Engineer: The target is a Mov34/MPN/PAD-1 family protein from Nitrospirota: MKLNKETLRFIYNHAIQTYPDECCGIVTGKAEQQVAHACQNIQDLLHQQDPLRYPRTARIAYTIDPKEADRIISQALQNAQDVMAFYHSHPDHDAYFSEEDVAAQTVFGEPQWPQALQVVVSVKLGLINALKCYKWNDVSQKFKEADSCTD

The starting nanobody is: QVQLVESGGGLVQAGGSLRLSCAASGNIRFFIAYGWYRQTPGSQRELVATIMRRLPIFAGNTNYVDSVKGRFTISGDNAKNTVYLQMSSLKPEDTAVYYCNLVEGGFGDVNKENYWGQGTQVTVSS

Computed backbone of the complex, before any changes:
Amino acid sequence: MKLNKETLRFIYNHAIQTYPDECCGIVTGKAEQQVAHACQNIQDLLHQQDPLRYPRTARIAYTIDPKEADRIISQALQNAQDVMAFYHSHPDHDAYFSEEDVAAQTVFGEPQWPQALQVVVSVKLGLINALKCYKWNDVSQKFKEADSCTD
Amino acid sequence: QVQLVESGGGLVQAGGSLRLSCAASGNIRFFIAYGWYRQTPGSQRELVATIMRRLPIFAGNTNYVDSVKGRFTISGDNAKNTVYLQMSSLKPEDTAVYYCNLVEGGFGDVNKENYWGQGTQVTVSS
């Protein structure tokens, strides 16, 4: 599965507009028919409400509002579409898929969305620096960097 | 704040069936999965079956340990905040205390809270 040019442009614009905070979102659709959904990063709200439980801020972490995610995914599945990708940005850091990112996408050692692409965008000094994609590999039981995820 | 209550255990002859239930109550912010575990004295808890929430329903994302495949079925009822384990073709080696586990979390870098029930005894006689 590859991100089409329109989806990439959306993701890049979202990452730039959200800098210096992490952006986050969901891509739904089928094959070349892709819809990117910019999601609210509620990490600062969580941190403000309970800094002991949520010590990280939106500058270094993200959380998609579960009600927003539920609505986006439910509408896609009702329309016979798929969850194609999750994306987020790393402001002023390289693109990589951290242990926290793995934890966000797994439970019981299994991926919640094994077919979904995991997209990380590096934004440095307000400019796109890199994009990397990861996908669950059933053989290794790990997320692996995808060889190519763009058109 | 979240309580899990298992029920449905008991004594059954080999080849028989039981249905375990796990009812969740309390202030559940958002859950992403249920698991059934079992434990015999002196051993670590063994994961038996999982059902993951693939929004909006518990849709098709179930997993089983090899020893119970084809005999056990996990299912969920979102409206009742309840998960079930249908156990058939029971064997003496299925004898254990069965525990329900609920994983509460969200999308992103949040702590995943784990809640456990008290356990329900399943005893399979030959």

Where does it sit?

Analyst: Every structure and effect here comes from computational prediction, not measurement. Numbering is sequential along each chain, not an antibody scheme. Binder A33, Y37, L47, T50 and V103 surround the target's loop residue F108. CDR2 reaches target D70 and W113, while CDR3 pairs with the backbone of target Y62 and I64.

Engineer: What does I32V+R53M+N101R+V103D do?

Analyst: Predicted affinity is lower. Binder R53 loses its salt bridge to target D70, and positions 32 and 103 let go of target V107. R101 and D103 also put charges against target F108, a plausible cost, though no substitution is isolated.

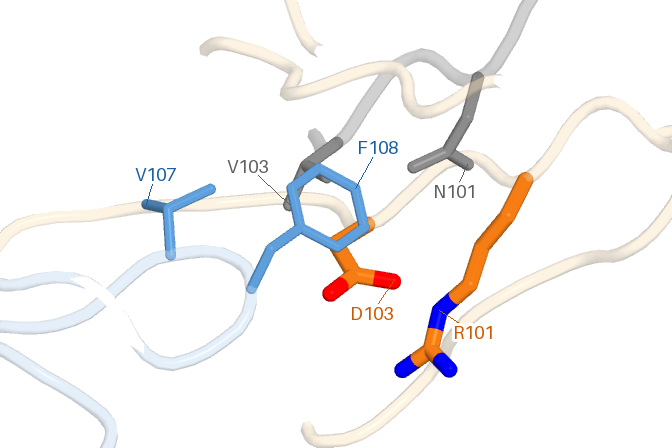
V103D+N101R beside target V107 and F108, with old side chains gray, new ones orange and target residues blue. The close-ups each come from a single predicted structure, whose polar contacts are dashed; the text follows the consensus of the predictions, so the two can differ.

Engineer: And L55G+V110P?

Analyst: It outperforms the start in silico and becomes the current lead. In CDR3, P110 meets the target helix at E100, where valine had no lasting contact. In CDR2, G55 gives up leucine's contact with target D70, perhaps relieving crowding.

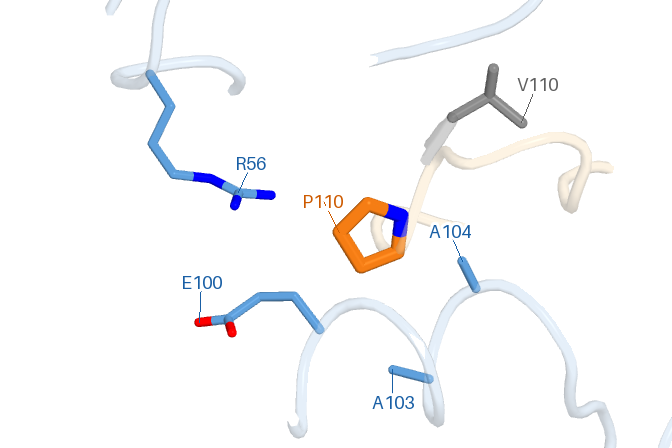
V110P near target R56, E100, A103 and A104, with the old binder laid onto the new pose.

Engineer: How about A33I+N101S?

Analyst: This mutant is expected to be a far weaker binder. Its placement is too uncertain to read contacts. CDR1's A33 lies against target V107 and F108, so isoleucine may not fit, but N101 also grazes F108 and could matter.

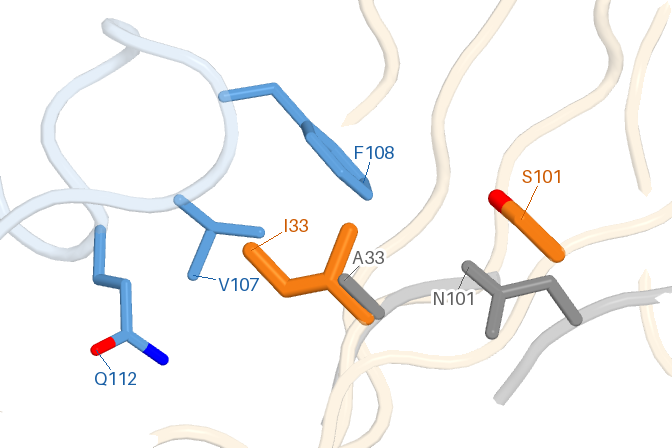
A33I+N101S near target V107, F108 and Q112.

Engineer: What about Y34F+P110V?

Analyst: Predicted affinity is about the same, so the current lead stays. Either ring at 34 only brushes target F108, and valine now reaches target E100 as proline does. That suggests the earlier gain owes more to L55G.

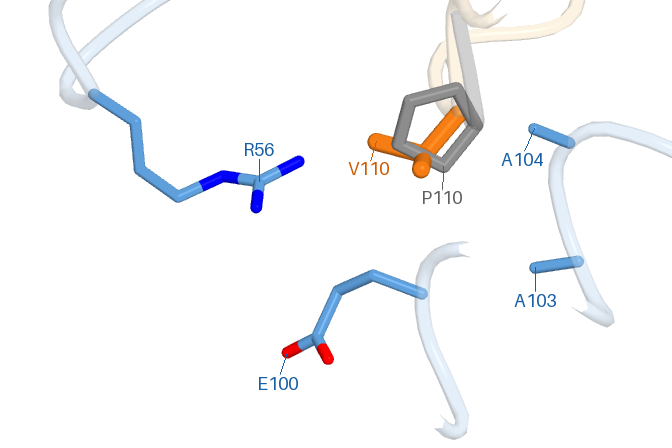
P110V near target R56, E100, A103 and A104.

Engineer: And Y34V+R54L+P56S+D109S?

Analyst: The set is computed to be favorable and is carried forward. In CDR3, S109 trades a hydrogen bond and packing with target Y54 for contact with target T63. Binder L54 still rests on target W113, while V34 and S56 hardly reach the target. Shedding two interface charges may lower the cost of displacing water, but the contacts single out no cause.

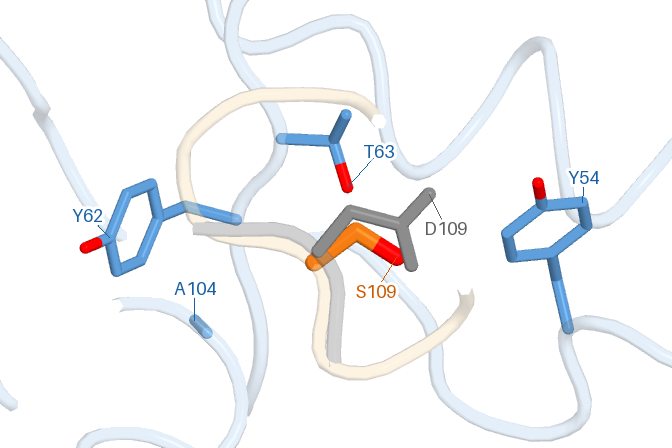
D109S among target Y54, Y62, T63 and A104.

Engineer: What happens with A33M+F107V?

Analyst: It underperforms by a wide margin in silico. Binder V107 keeps the backbone hydrogen bond to target I64 but loses phenylalanine's reach to I73. M33 still meets target V107 and F108, yet binder L47 and T50 lose F108, as though the longer side chain wedges the pocket open.

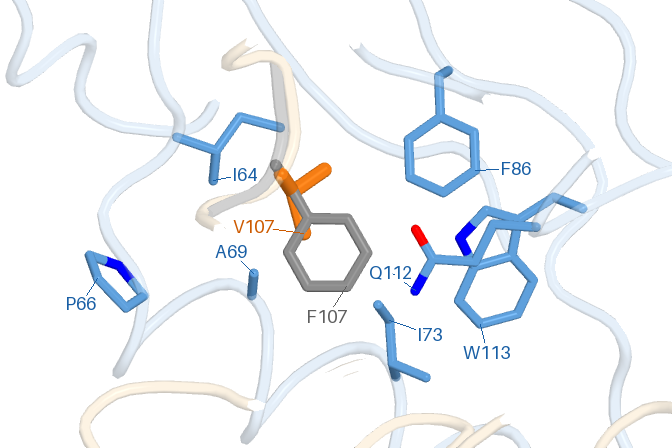
Binder F107V among target I64, A69, I73 and F86.

Engineer: And L54V+G106W+F107I+K112Y?

Analyst: Predicted affinity is much lower, although W106 adds packing around target L46 and P66, and Y112 adds a hydrogen bond to target A104. Binder I107 loses target A69 and I73, and V54 scarcely reaches target W113. Those hydrophobic losses may outweigh the additions.

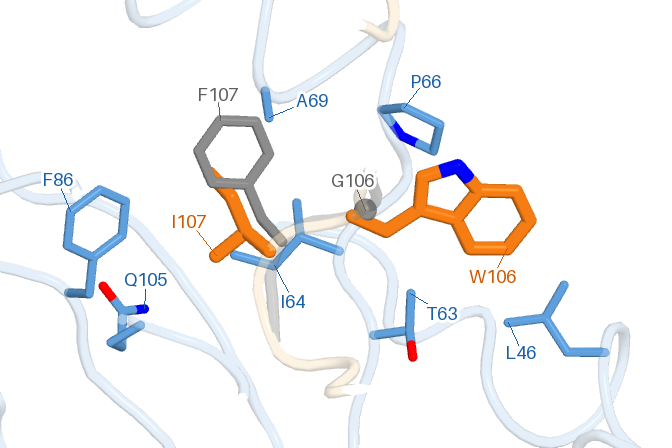
F107I+G106W near target L46, T63, I64, P66 and F86.

Engineer: How does F30S+E113Y fare?

Analyst: It is computed to be roughly neutral and is not kept. In CDR1, S30 retains target P66 but loses D70. Y113 lies against target R53 without glutamate's salt bridge, while the binder's own R53 gains one with target D70, possibly compensating.

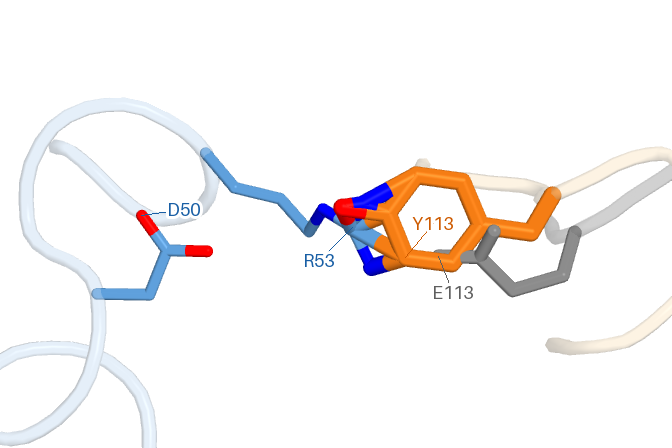
E113Y beside target D50 and R53.

Engineer: What about I32L+G35F+G108D+P110G?

Analyst: It is computed to be strongly unfavorable, with no reliable placement. In the current lead, G35 skims target F108 and G108 skims target Y62 and A104, so larger residues may lack room. The substitutions at 32 and 110 also replace side chains touching target Q112 and E100.

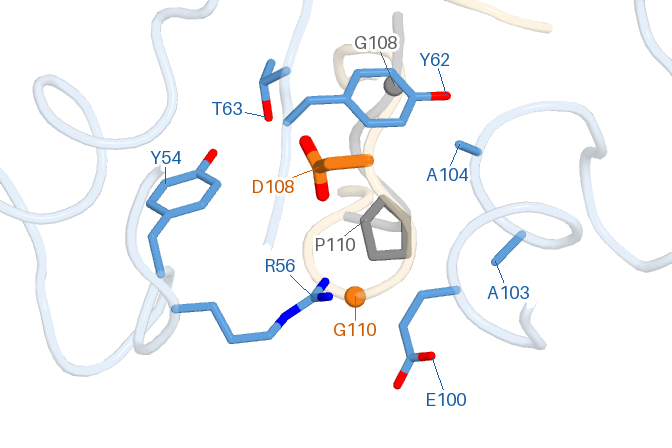
P110G+G108D near target Y62, E100, A103 and A104.

Engineer: And I32F+G55P?

Analyst: This is expected to be a much weaker binder. P55 reaches target I73 and F86, but the nanobody shifts, F32 lacks isoleucine's contact with target Q112, and contacts with target P66, E100 and T106 disappear. A stiffer CDR2 or bulkier CDR1 could be responsible.

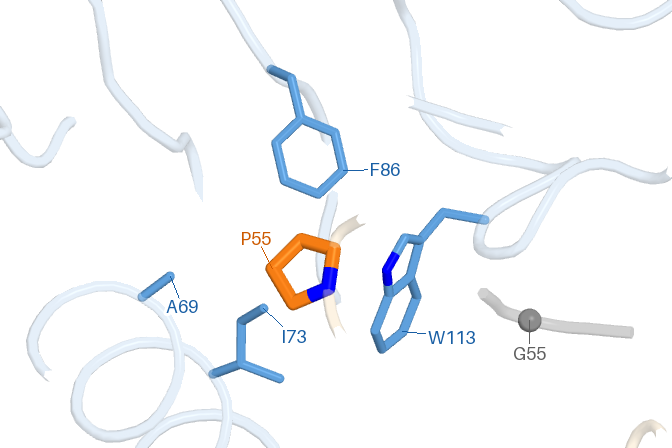
G55P near target A69, I73, F86 and W113, with the old binder laid onto the new pose.

Engineer: What does G55Y+G105P do?

Analyst: It underperforms the current lead in silico. Y55 gains packing on target S74 and L77, but P105 loses glycine's light touch on target P66, and CDR3 sheds packing against target R53, Y54 and T63. The glycines may permit loop shapes that these replacements disturb.

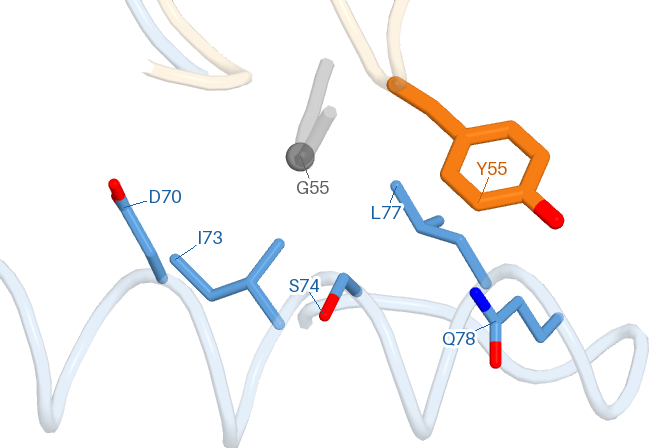
G55Y beside target D70, I73, S74 and L77.

Engineer: And F30Y+A33M+T50P+L54P?

Analyst: Predicted affinity is far lower, and no dependable complex emerges. Binder A33 and T50 both line the pocket for target F108, which added bulk or proline could distort. F30 and L54, which touch target P66 and W113 respectively, change too, so the cause is unresolved.

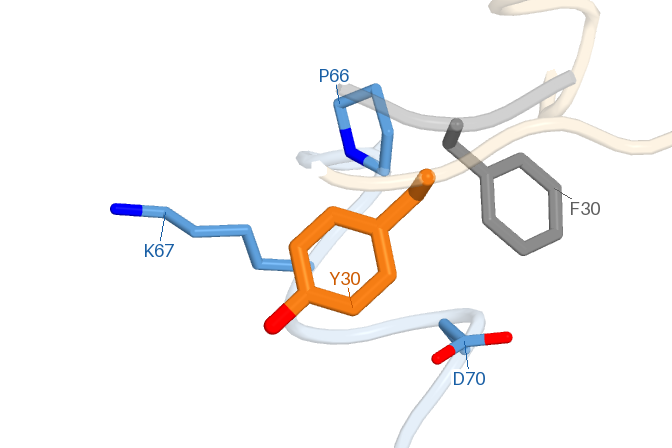
F30Y near target P66, K67 and D70.

Engineer: How about G106Y+K112L?

Analyst: The pair is computed to be highly unfavorable. Y106 gains contacts around target L46, Y54, T63 and P66, but leucine cannot donate lysine's hydrogen bonds to the backbone of target A103 and T106. That loss is a plausible explanation.

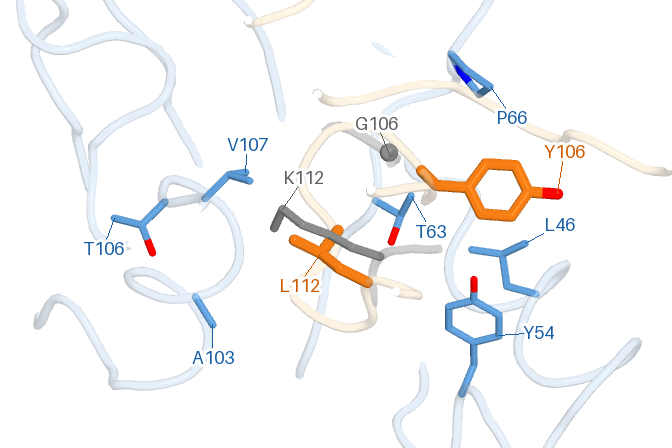
G106Y+K112L near target L46, P66, A103 and T106.

Engineer: And G106L+N111V?

Analyst: This mutant is expected to be a stronger binder and becomes the current lead. L106 covers target L46, T63 and P66, where glycine only grazed P66, and V111 keeps asparagine's contacts with target R53 and Y54. Extra nonpolar burial from either may help, even though binder S109 leaves target T63 and K112 retains only its bond to target A103.

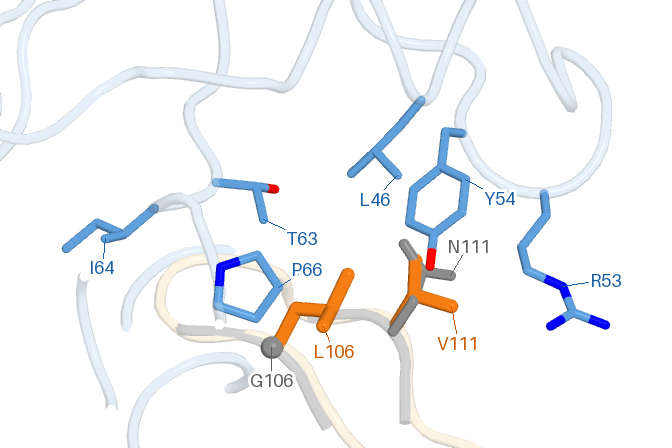
G106L+N111V among target L46, R53, Y54, T63 and P66.

Engineer: What about S56T+L106Y+K112R+E113T?

Analyst: Predicted affinity is essentially unchanged, so the current lead stays. Y106 covers the same patch as leucine, and R112 bonds to the backbone of target A103, A104 and T106. T113 replaces the salt bridge to target R53 with a hydrogen bond, and T56 remains peripheral. Tolerance of Y106 here points to K112L as the earlier problem, though the backgrounds differ.

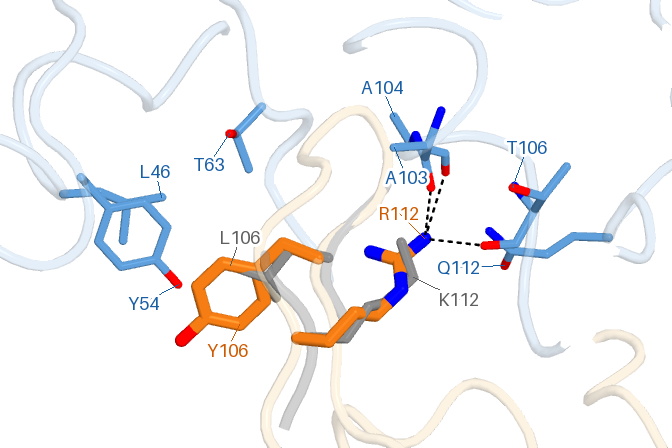
K112R+L106Y near target L46, T63, A103, A104 and T106.

Engineer: Which design is best overall?

Analyst: The one carrying Y34V+R54L+L55G+P56S+G106L+D109S+V110P+N111V, with a confidently modelled interface and far higher predicted affinity than the start: QVQLVESGGGLVQAGGSLRLSCAASGNIRFFIAVGWYRQTPGSQRELVATIMRLGSIFAGNTNYVDSVKGRFTISGDNAKNTVYLQMSSLKPEDTAVYYCNLVEGLFGSPVKENYWGQGTQVTVSS

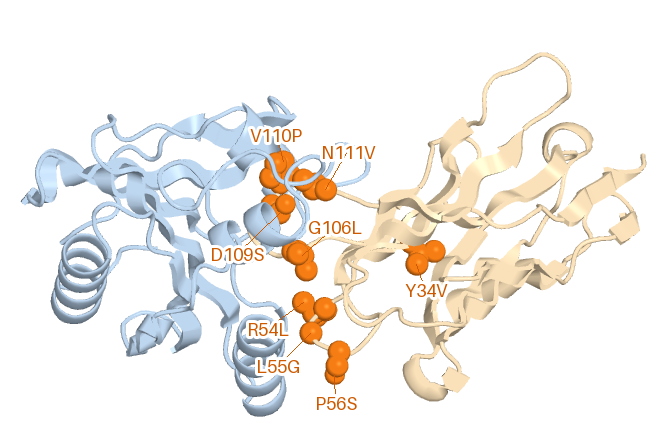
The whole final complex, with the target pale blue, the binder pale orange and side chains that differ from the start as orange spheres.

Engineer: What does this target want from a binder?

Analyst: The predictions favor an uncharged pocket for target F108, built from a small A33 plus Y37, L47, T50 and V103. They favor phenylalanine at binder 107, pairing with target I64 through its backbone and reaching I73 with its ring. Nonpolar packing extends the interface, with leucine or tyrosine at 106 against target L46 and P66, and L54 against target W113.

Lysine or arginine at binder 112 appears to suit the target backbone near A103, while the salt bridge from binder 113 looks replaceable. The predictions disfavor bulk at binder 33, charges in the pocket, smaller branched residues at 107, leucine at 112 and replacing G55. Each preference is an inference, since the substitutions all come in groups, and extra contacts alone do not ensure higher predicted affinity.